The surface covered by this binder was mostly one helix of the target, rich in acidic side chains with hydrophobic ones among them, plus neighbouring loops, a strand and a second helix. The target was a two-component hybrid sensor and regulator from Polaribacter, possibly just one domain of it.

Target sequence: MQKMFKILVVEDTLVIREELTDILSLEGYQVFEADNGNIGFDVALKEAPNLIISDILMPELDGFGMYKKLQTHNKTRIIPLIFLSAKAETEDITTGLNLGAKNYLTKPININILLNTIKTEEY

Starting binder, a helical miniprotein of 93 residues: MSSFEELLLESLERLIRFFRKKPPEEAARKAREIAERKFRRVERYLREGRYRQAEEVFELGKTRADRLLPPETRPEFERRFRDVERRLERELQ

Here is the predicted structure of the unmutated complex.
Amino acid sequence: MQKMFKILVVEDTLVIREELTDILSLEGYQVFEADNGNIGFDVALKEAPNLIISDILMPELDGFGMYKKLQTHNKTRIIPLIFLSAKAETEDITTGLNLGAKNYLTKPININILLNTIKTEEY
Amino acid sequence: MSSFEELLLESLERLIRFFRKKPPEEAARKAREIAERKFRRVERYLREGRYRQAEEVFELGKTRADRLLPPETRPEFERRFRDVERRLERELQ
Repeated sequence: MQKMFKILVVEDTLVIREELTDILSLEGYQVFEADNGNIGFDVALKEAPNLIISDILMPELDGFGMYKKLQTHNKTRIIPLIFLSAKAETEDITTGLNLGAKNYLTKPININILLNTIKTEEY
Repeated sequence: MSSFEELLLESLERLIRFFRKKPPEEAARKAREIAERKFRRVERYLREGRYRQAEEVFELGKTRADRLLPPETRPEFERRFRDVERRLERELQ
């Protein structure tokens, strides 16, 4: 009866991806992962997560490109997304929010801020 | 210190601090769950021929298990770690 909140983590840096996955699993979320935007898009289509947390700078398809692609499908365009970005990339923050991203977090990731941000997406 | 090692140490510190806030029984259950997920991911990478990534996840899982798992569960996981370690040594030439 308990339905797990599903989170997709899209991050190309292994240690960061593993840290996020471990923390989110500890909090009781069902976590899926991808190491680039193409895989992230495919997993989002297949698993229909309730939330996506994605790095911006990634090889192949970056976070913005993945988000635009998600917007073209009815099943995935409704999925909220939080971008992760390096602190010095103010233009990336503006671009992500203008694309409709739910929020933006800077690296290095503050775990408490991340978890509080995710909770605003749960209902 | 390399960028990988720096990230690893920071990640371990955050996990340990987070675990201290949980009731002990819940923390033990979650630590086992994380270890099992790491083994499954290592096995997936091995099947896919991604041996460097398998080794990196394996080392993360081993280090976290040593710090987070209850002592009574360690013999079980030690055997599994040795099996995976031998496989990785064979595949990483």

All structures here were computed, so every effect on binding is a prediction rather than a measurement. Each design was made from, and compared with, the best so far, called the baseline.

## Design 1: L7F and E10F

In the binder's first helix, Leu7 rested on the target's Val15, while Glu10 had no steady partner. Predicted affinity held level. Phe7 reached the target's Ile16, Leu20, Ile109 and Ile111, and Phe10 lay against Pro108 through Asn110. Losing the bridge from binder Arg50 to target Asp35 may have offset this packing.

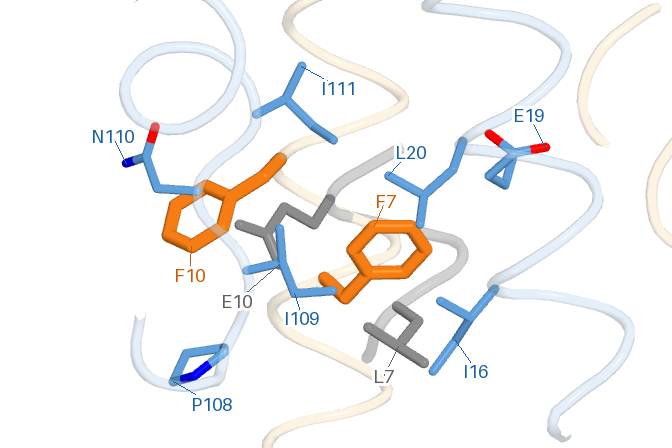
L7F and E10F by target Ile16, Leu20 and Pro108 through Ile111, with the old binder laid onto the new pose, old side chains gray, new ones orange and target residues blue. In every panel, a dashed line is a polar contact in that particular model; the description keeps to bonds found in a majority of the models.

## Design 2: F18Y

Phe18, also in the first helix, lay against the target's Leu26 and Glu27. The modelled interaction was essentially unchanged. Tyrosine hydrogen-bonded to Glu27 and reached Ile23 and Ile111, but contacts lost elsewhere perhaps cancelled the benefit.

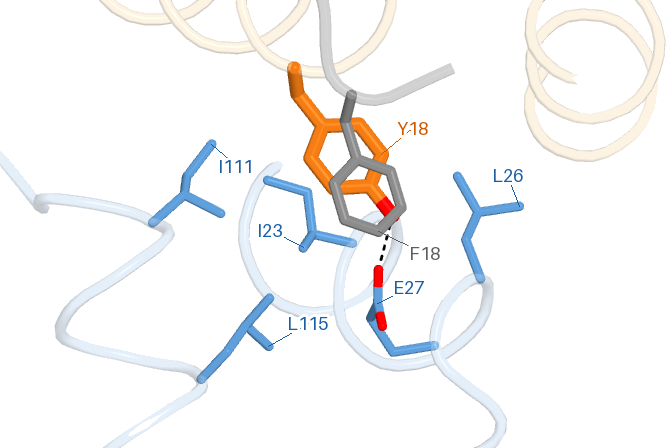
F18Y among target Ile23, Leu26, Glu27 and Ile111.

## Design 3: R37H and V57W

Arg37, in the second helix, paired with the target's Asp22 and hydrogen-bonded to Ser25; Val57, in the third, touched target Leu14. Predicted affinity decreased, and no reliable pose emerged. Tryptophan may have been too bulky, though neither edit was tested alone.

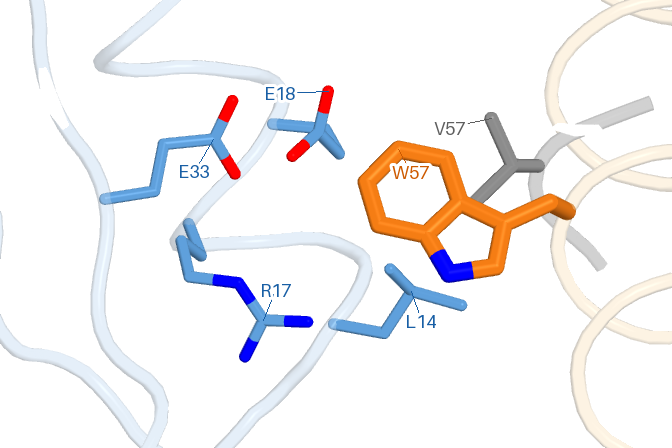
V57W near target Leu14, Arg17, Glu18 and Glu33.

## Design 4: R37G and R50K

These edits replaced Arg37, partner of the target's Asp22 and Ser25, and the loop residue Arg50, partner of its Asp35. Predicted affinity stayed about the same. Neither new residue held a steady contact, suggesting that both salt bridges were dispensable.

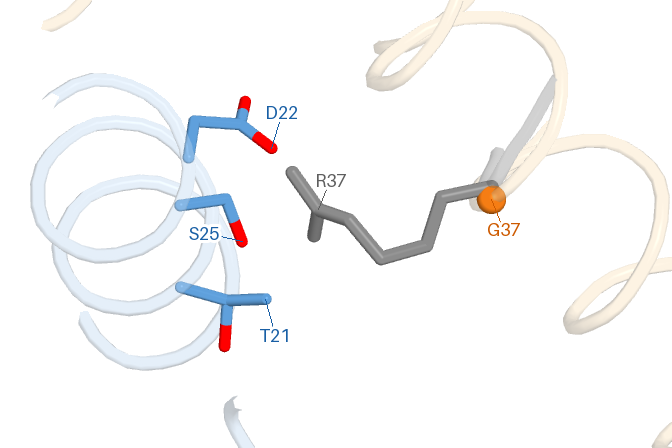
R37G opposite target Thr21, Asp22 and Ser25.

## Design 5: K22A and K30F

Lys22, in a binder loop, formed a salt bridge with the target's Glu27, and Lys30, in the second helix, leaned on its Leu26. The modelled interaction became much weaker. With no dependable pose, the lost charges and the added ring both remained possible causes.

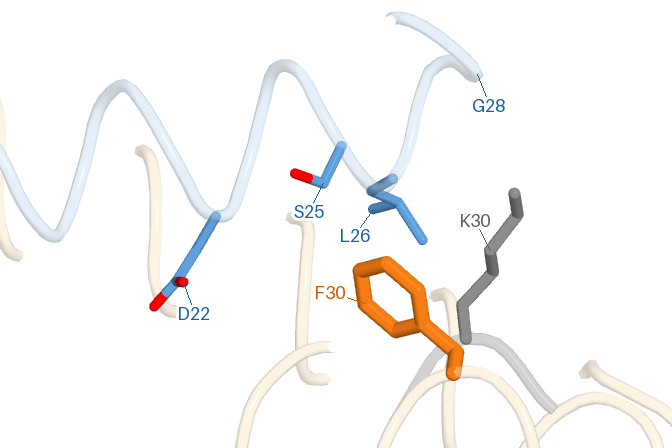
K30F near target Asp22, Ser25 and Leu26.

## Design 6: E10V and F19Y

Glu10 had no lasting contact, whereas Phe19, further along the first helix, sat on the target's Leu26. Predicted affinity decreased. Neither replacement engaged the target steadily. A hydroxyl may have been unwelcome beside Leu26, although valine could also have contributed.

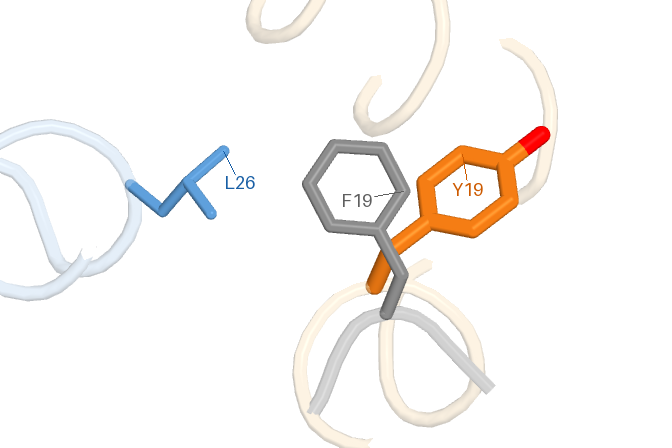
F19Y near target Leu26.

## Design 7: R14M and V57H

Arg14, in the first helix, paired with the target's Glu19 and touched Ile111; Val57 met its Leu14. The modelled interaction was about as strong as before. In a shifted pose, Met14 nestled among the target's Ile16, Leu20, Ile23, Ile109 and Ile111, and His57 hydrogen-bonded to Glu18. These contacts plausibly compensated for lost salt bridges.

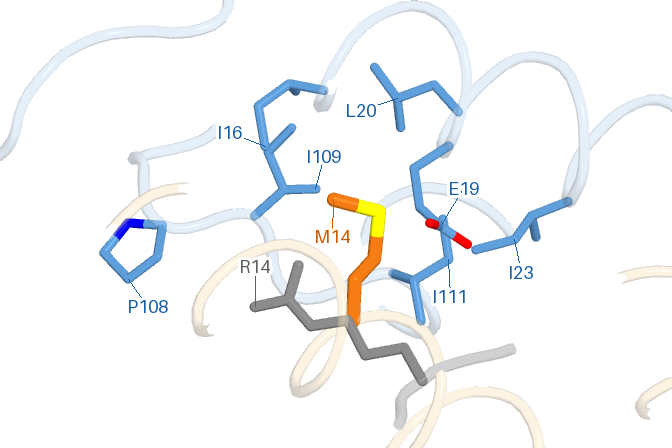
R14M among target Ile16, Glu19, Leu20, Ile23, Ile109 and Ile111.

## Design 8: L60I

Leu60, in the third helix, lay against the target's Glu18. Predicted affinity increased greatly, and this design became the baseline. Ile60 kept Glu18 and added target Val15, while binder Lys30 gained a bridge to Glu27 and binder Glu33 met Leu26. Isoleucine branches closer to the backbone, which may have seated the whole binder more snugly.

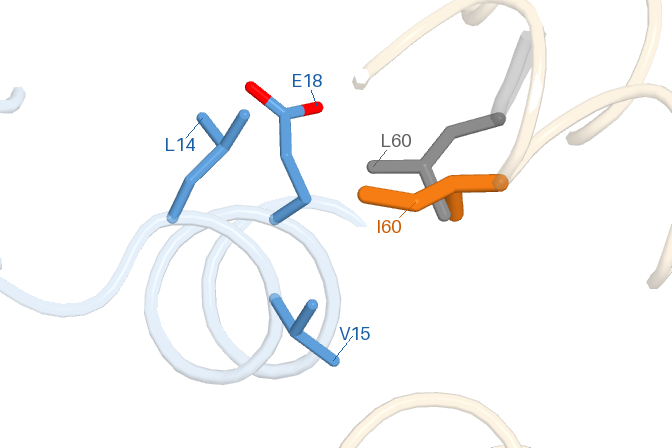
L60I beside target Leu14, Val15 and Glu18.

## Design 9: F18Y and I34L

Phe18 now touched the target's Ile23, Ile111 and Leu115, and Ile34, in the second helix, touched its Asp22 and Leu26. The modelled interaction got stronger, so both edits joined the baseline. Tyr18 hydrogen-bonded to Glu27 while keeping Ile23 and Ile111, and Leu34 rested on Asp22. Since F18Y alone had been neutral earlier, the gain may have depended on Leu34 or the inherited Ile60.

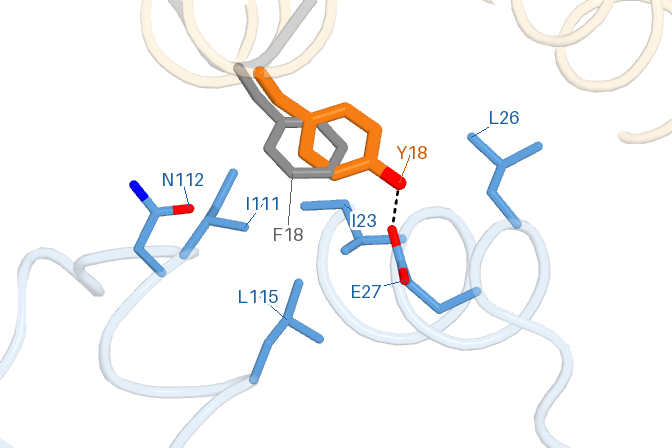
F18Y beside target Ile23, Glu27, Ile111 and Leu115.

## Design 10: L7F and L34Y

Leu7 touched the target's Val15, and Leu34 its Asp22. Predicted affinity decreased sharply. Phe7 found the same hydrophobic patch as before and Tyr34 hydrogen-bonded to target Glu19, but the binder shifted, losing its Arg14 link to Glu19 and its Tyr18 link to Glu27. Earlier tolerance of L7F made the bulky tyrosine the likelier cause.

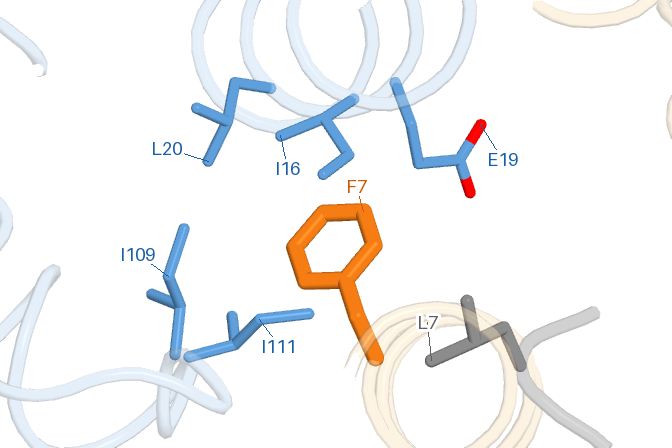
L7F by target Ile16, Leu20, Ile109 and Ile111, with the old binder laid onto the new pose.

## Design 11: S11Q and F19R

Ser11, in the first helix, hydrogen-bonded to the target's Glu19, and Phe19 covered its Leu26. The result was a far weaker modelled interaction. Gln11 bonded to the target backbone at Ile109 and Ile111, and Arg19 paired with Glu27. The binder moved, however, and its first helix left Val15, so the new bonds apparently came at the cost of the original fit.

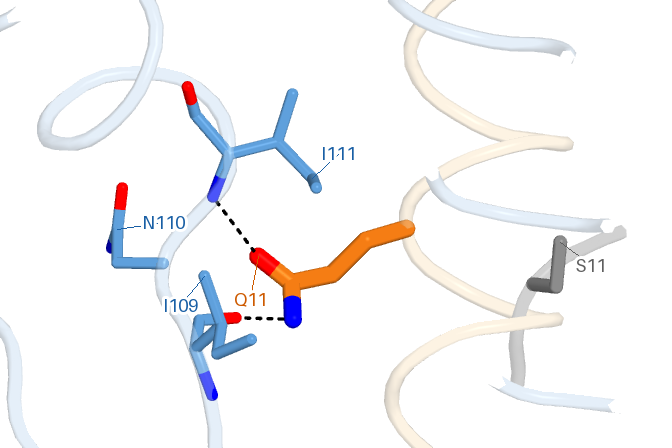
S11Q by target Ile109 through Ile111, with the old binder laid onto the new pose.

## Design 12: K21E

Lys21, at the end of the first helix, only grazed the target's Asn112. Predicted affinity showed no real change. Glu21 hydrogen-bonded to Asn112, but at the rim, where water competes, such a bond was probably worth little.

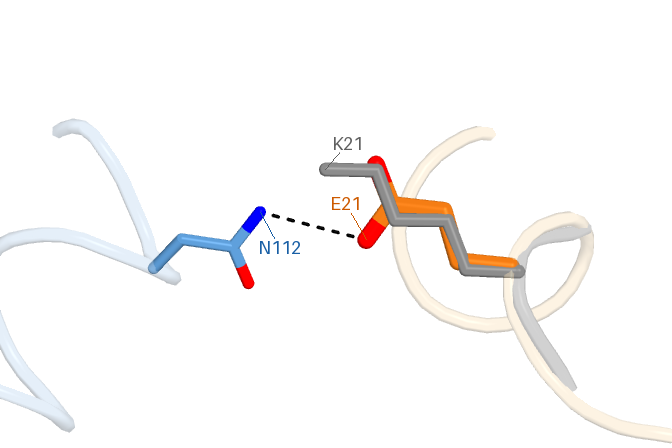
K21E beside target Asn112.

## Design 13: S11P and E33V

Ser11 bonded to the target's Glu19, and the binder's Glu33, in the second helix, lay on target Leu26. Predicted affinity suffered a large decrease. Val33 kept that contact, while Pro11 touched Val15 and Glu19 without the hydrogen bond. Proline may also have distorted the first helix, whose Phe4 left Val15.

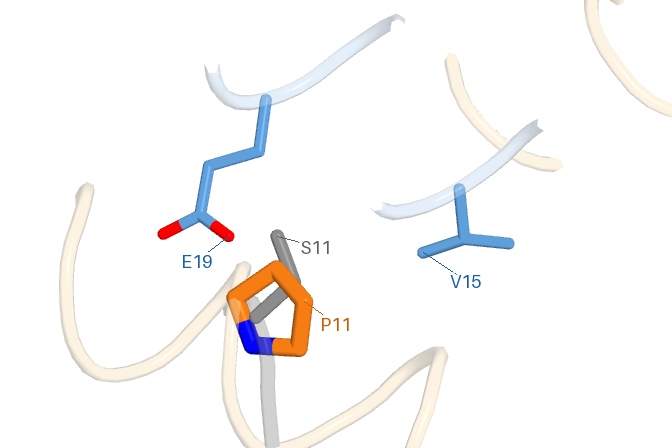
S11P beside target Val15 and Glu19.

## Design 14: R44H and R64Q

Arg44, in the second helix, formed a salt bridge with the target's Glu33, and Arg64, in the third, with its Asp22. Predicted affinity increased, and both edits were carried forward. His44 only brushed Glu33, Gln64 hydrogen-bonded to Asp22, and binder Tyr45 gained target Leu14. Thinning a crowd of positive charges may have helped, but the two edits' contributions could not be separated.

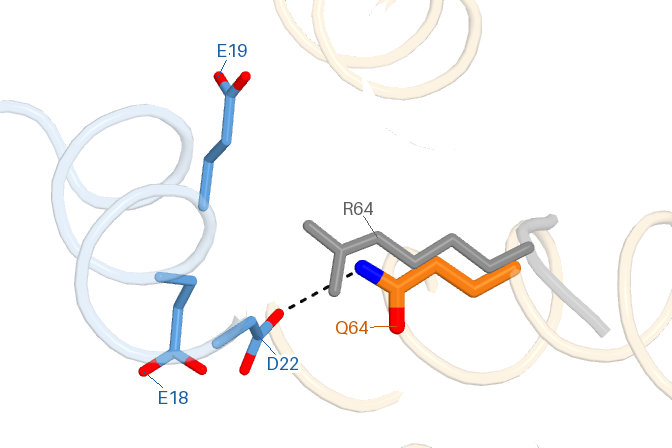
R64Q near target Glu18, Glu19 and Asp22.

## Design 15: L34N and R41E

Leu34 lay across the target's Asp22 and Leu26. Arg41, on the same helix, bridged target Glu18 and Glu33, close to the like-charged Arg17. The modelled interaction weakened severely, and no trustworthy pose was found. Glutamate would presumably repel those acids, and asparagine would give up hydrophobic packing.

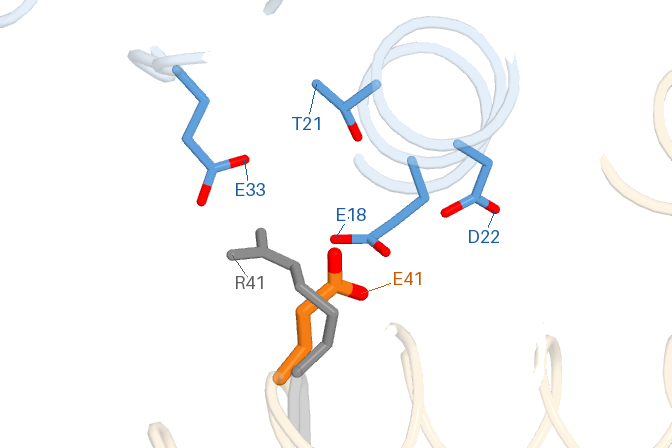
R41E near target Glu18, Asp22 and Glu33, with the variant laid onto the earlier design's pose.

## Design 16: K30D and R41K

Lys30 touched the target's Leu26 and bonded to its backbone, while Arg41 held target Glu18 and Glu33. Predicted affinity remained steady. Lys41 preserved both salt bridges, suggesting that either positive side chain would serve. Asp30 still touched Leu26, and losing the backbone bond seemed to cost little.

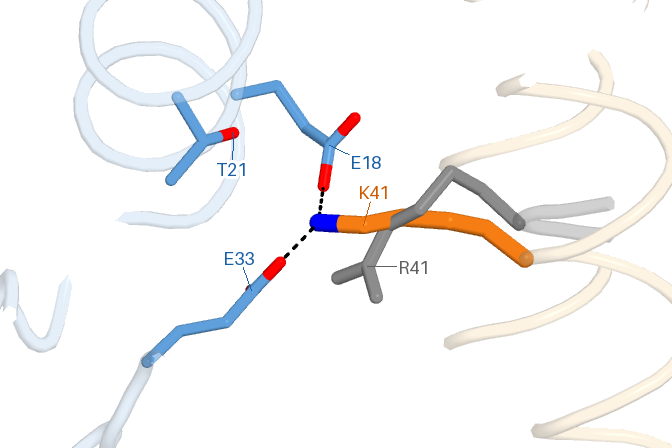
R41K near target Glu18, Thr21 and Glu33.

## Design 17: L34Y and Q53L

Leu34 contacted the target's Asp22 and Leu26, and Gln53, in the third helix, its Leu14. The modelled interaction got much weaker. Tyr34 kept only Asp22, and Leu53 scarcely reached Leu14. This second decrease involving L34Y suggested a poor fit for the ring, although it was never tested alone.

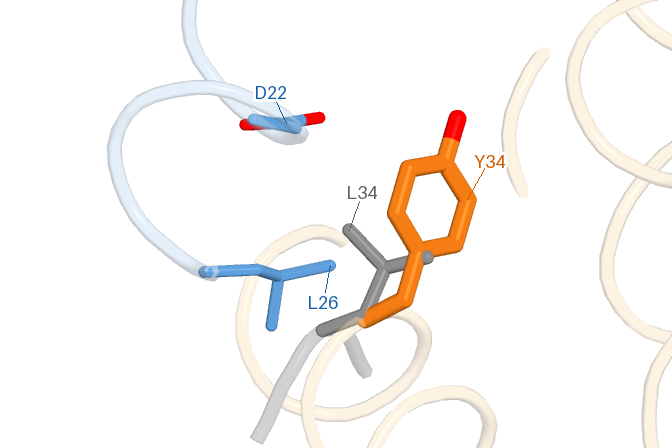
L34Y beside target Asp22 and Leu26.

## What the predictions favored

The best design overall was design 14, carrying F18Y, I34L, R44H, L60I and R64Q. Its interface was confidently modelled, and its predicted affinity was far above that of the start.

Final sequence: MSSFEELLLESLERLIRYFRKKPPEEAARKARELAERKFRRVEHYLREGRYRQAEEVFEIGKTQADRLLPPETRPEFERRFRDVERRLERELQ

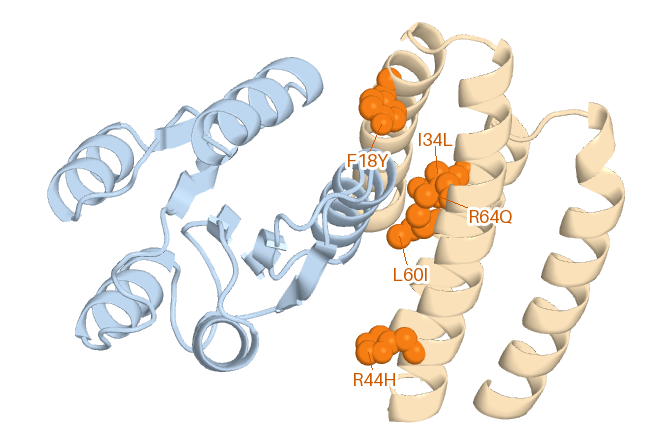
The final complex, with the target pale blue, the binder pale orange and side chains that differ from the start as orange spheres.

The predictions favored closely fitted hydrophobic side chains: isoleucine at binder position 60 against the target's Val15 and Glu18, leucine or isoleucine at 34 by Asp22 and Leu26, and phenylalanine at 19 on Leu26. Position 18 suited an aromatic ring by target Ile23 and Ile111, with tyrosine also bonding to Glu27.

Toward the target's acids, they favored serine at binder position 11 for Glu19, arginine or lysine at 41 for Glu18 and Glu33, and the pairing of His44 with Gln64 over two more arginines. Extra packing around target Ile109 brought no net predicted gain.

The edits to avoid, all inferred from paired changes, were tyrosine or asparagine at binder position 34, glutamine or proline at 11, polar replacements at 19 and an acid at 41, with added caution over tryptophan at 57 and K22A combined with K30F.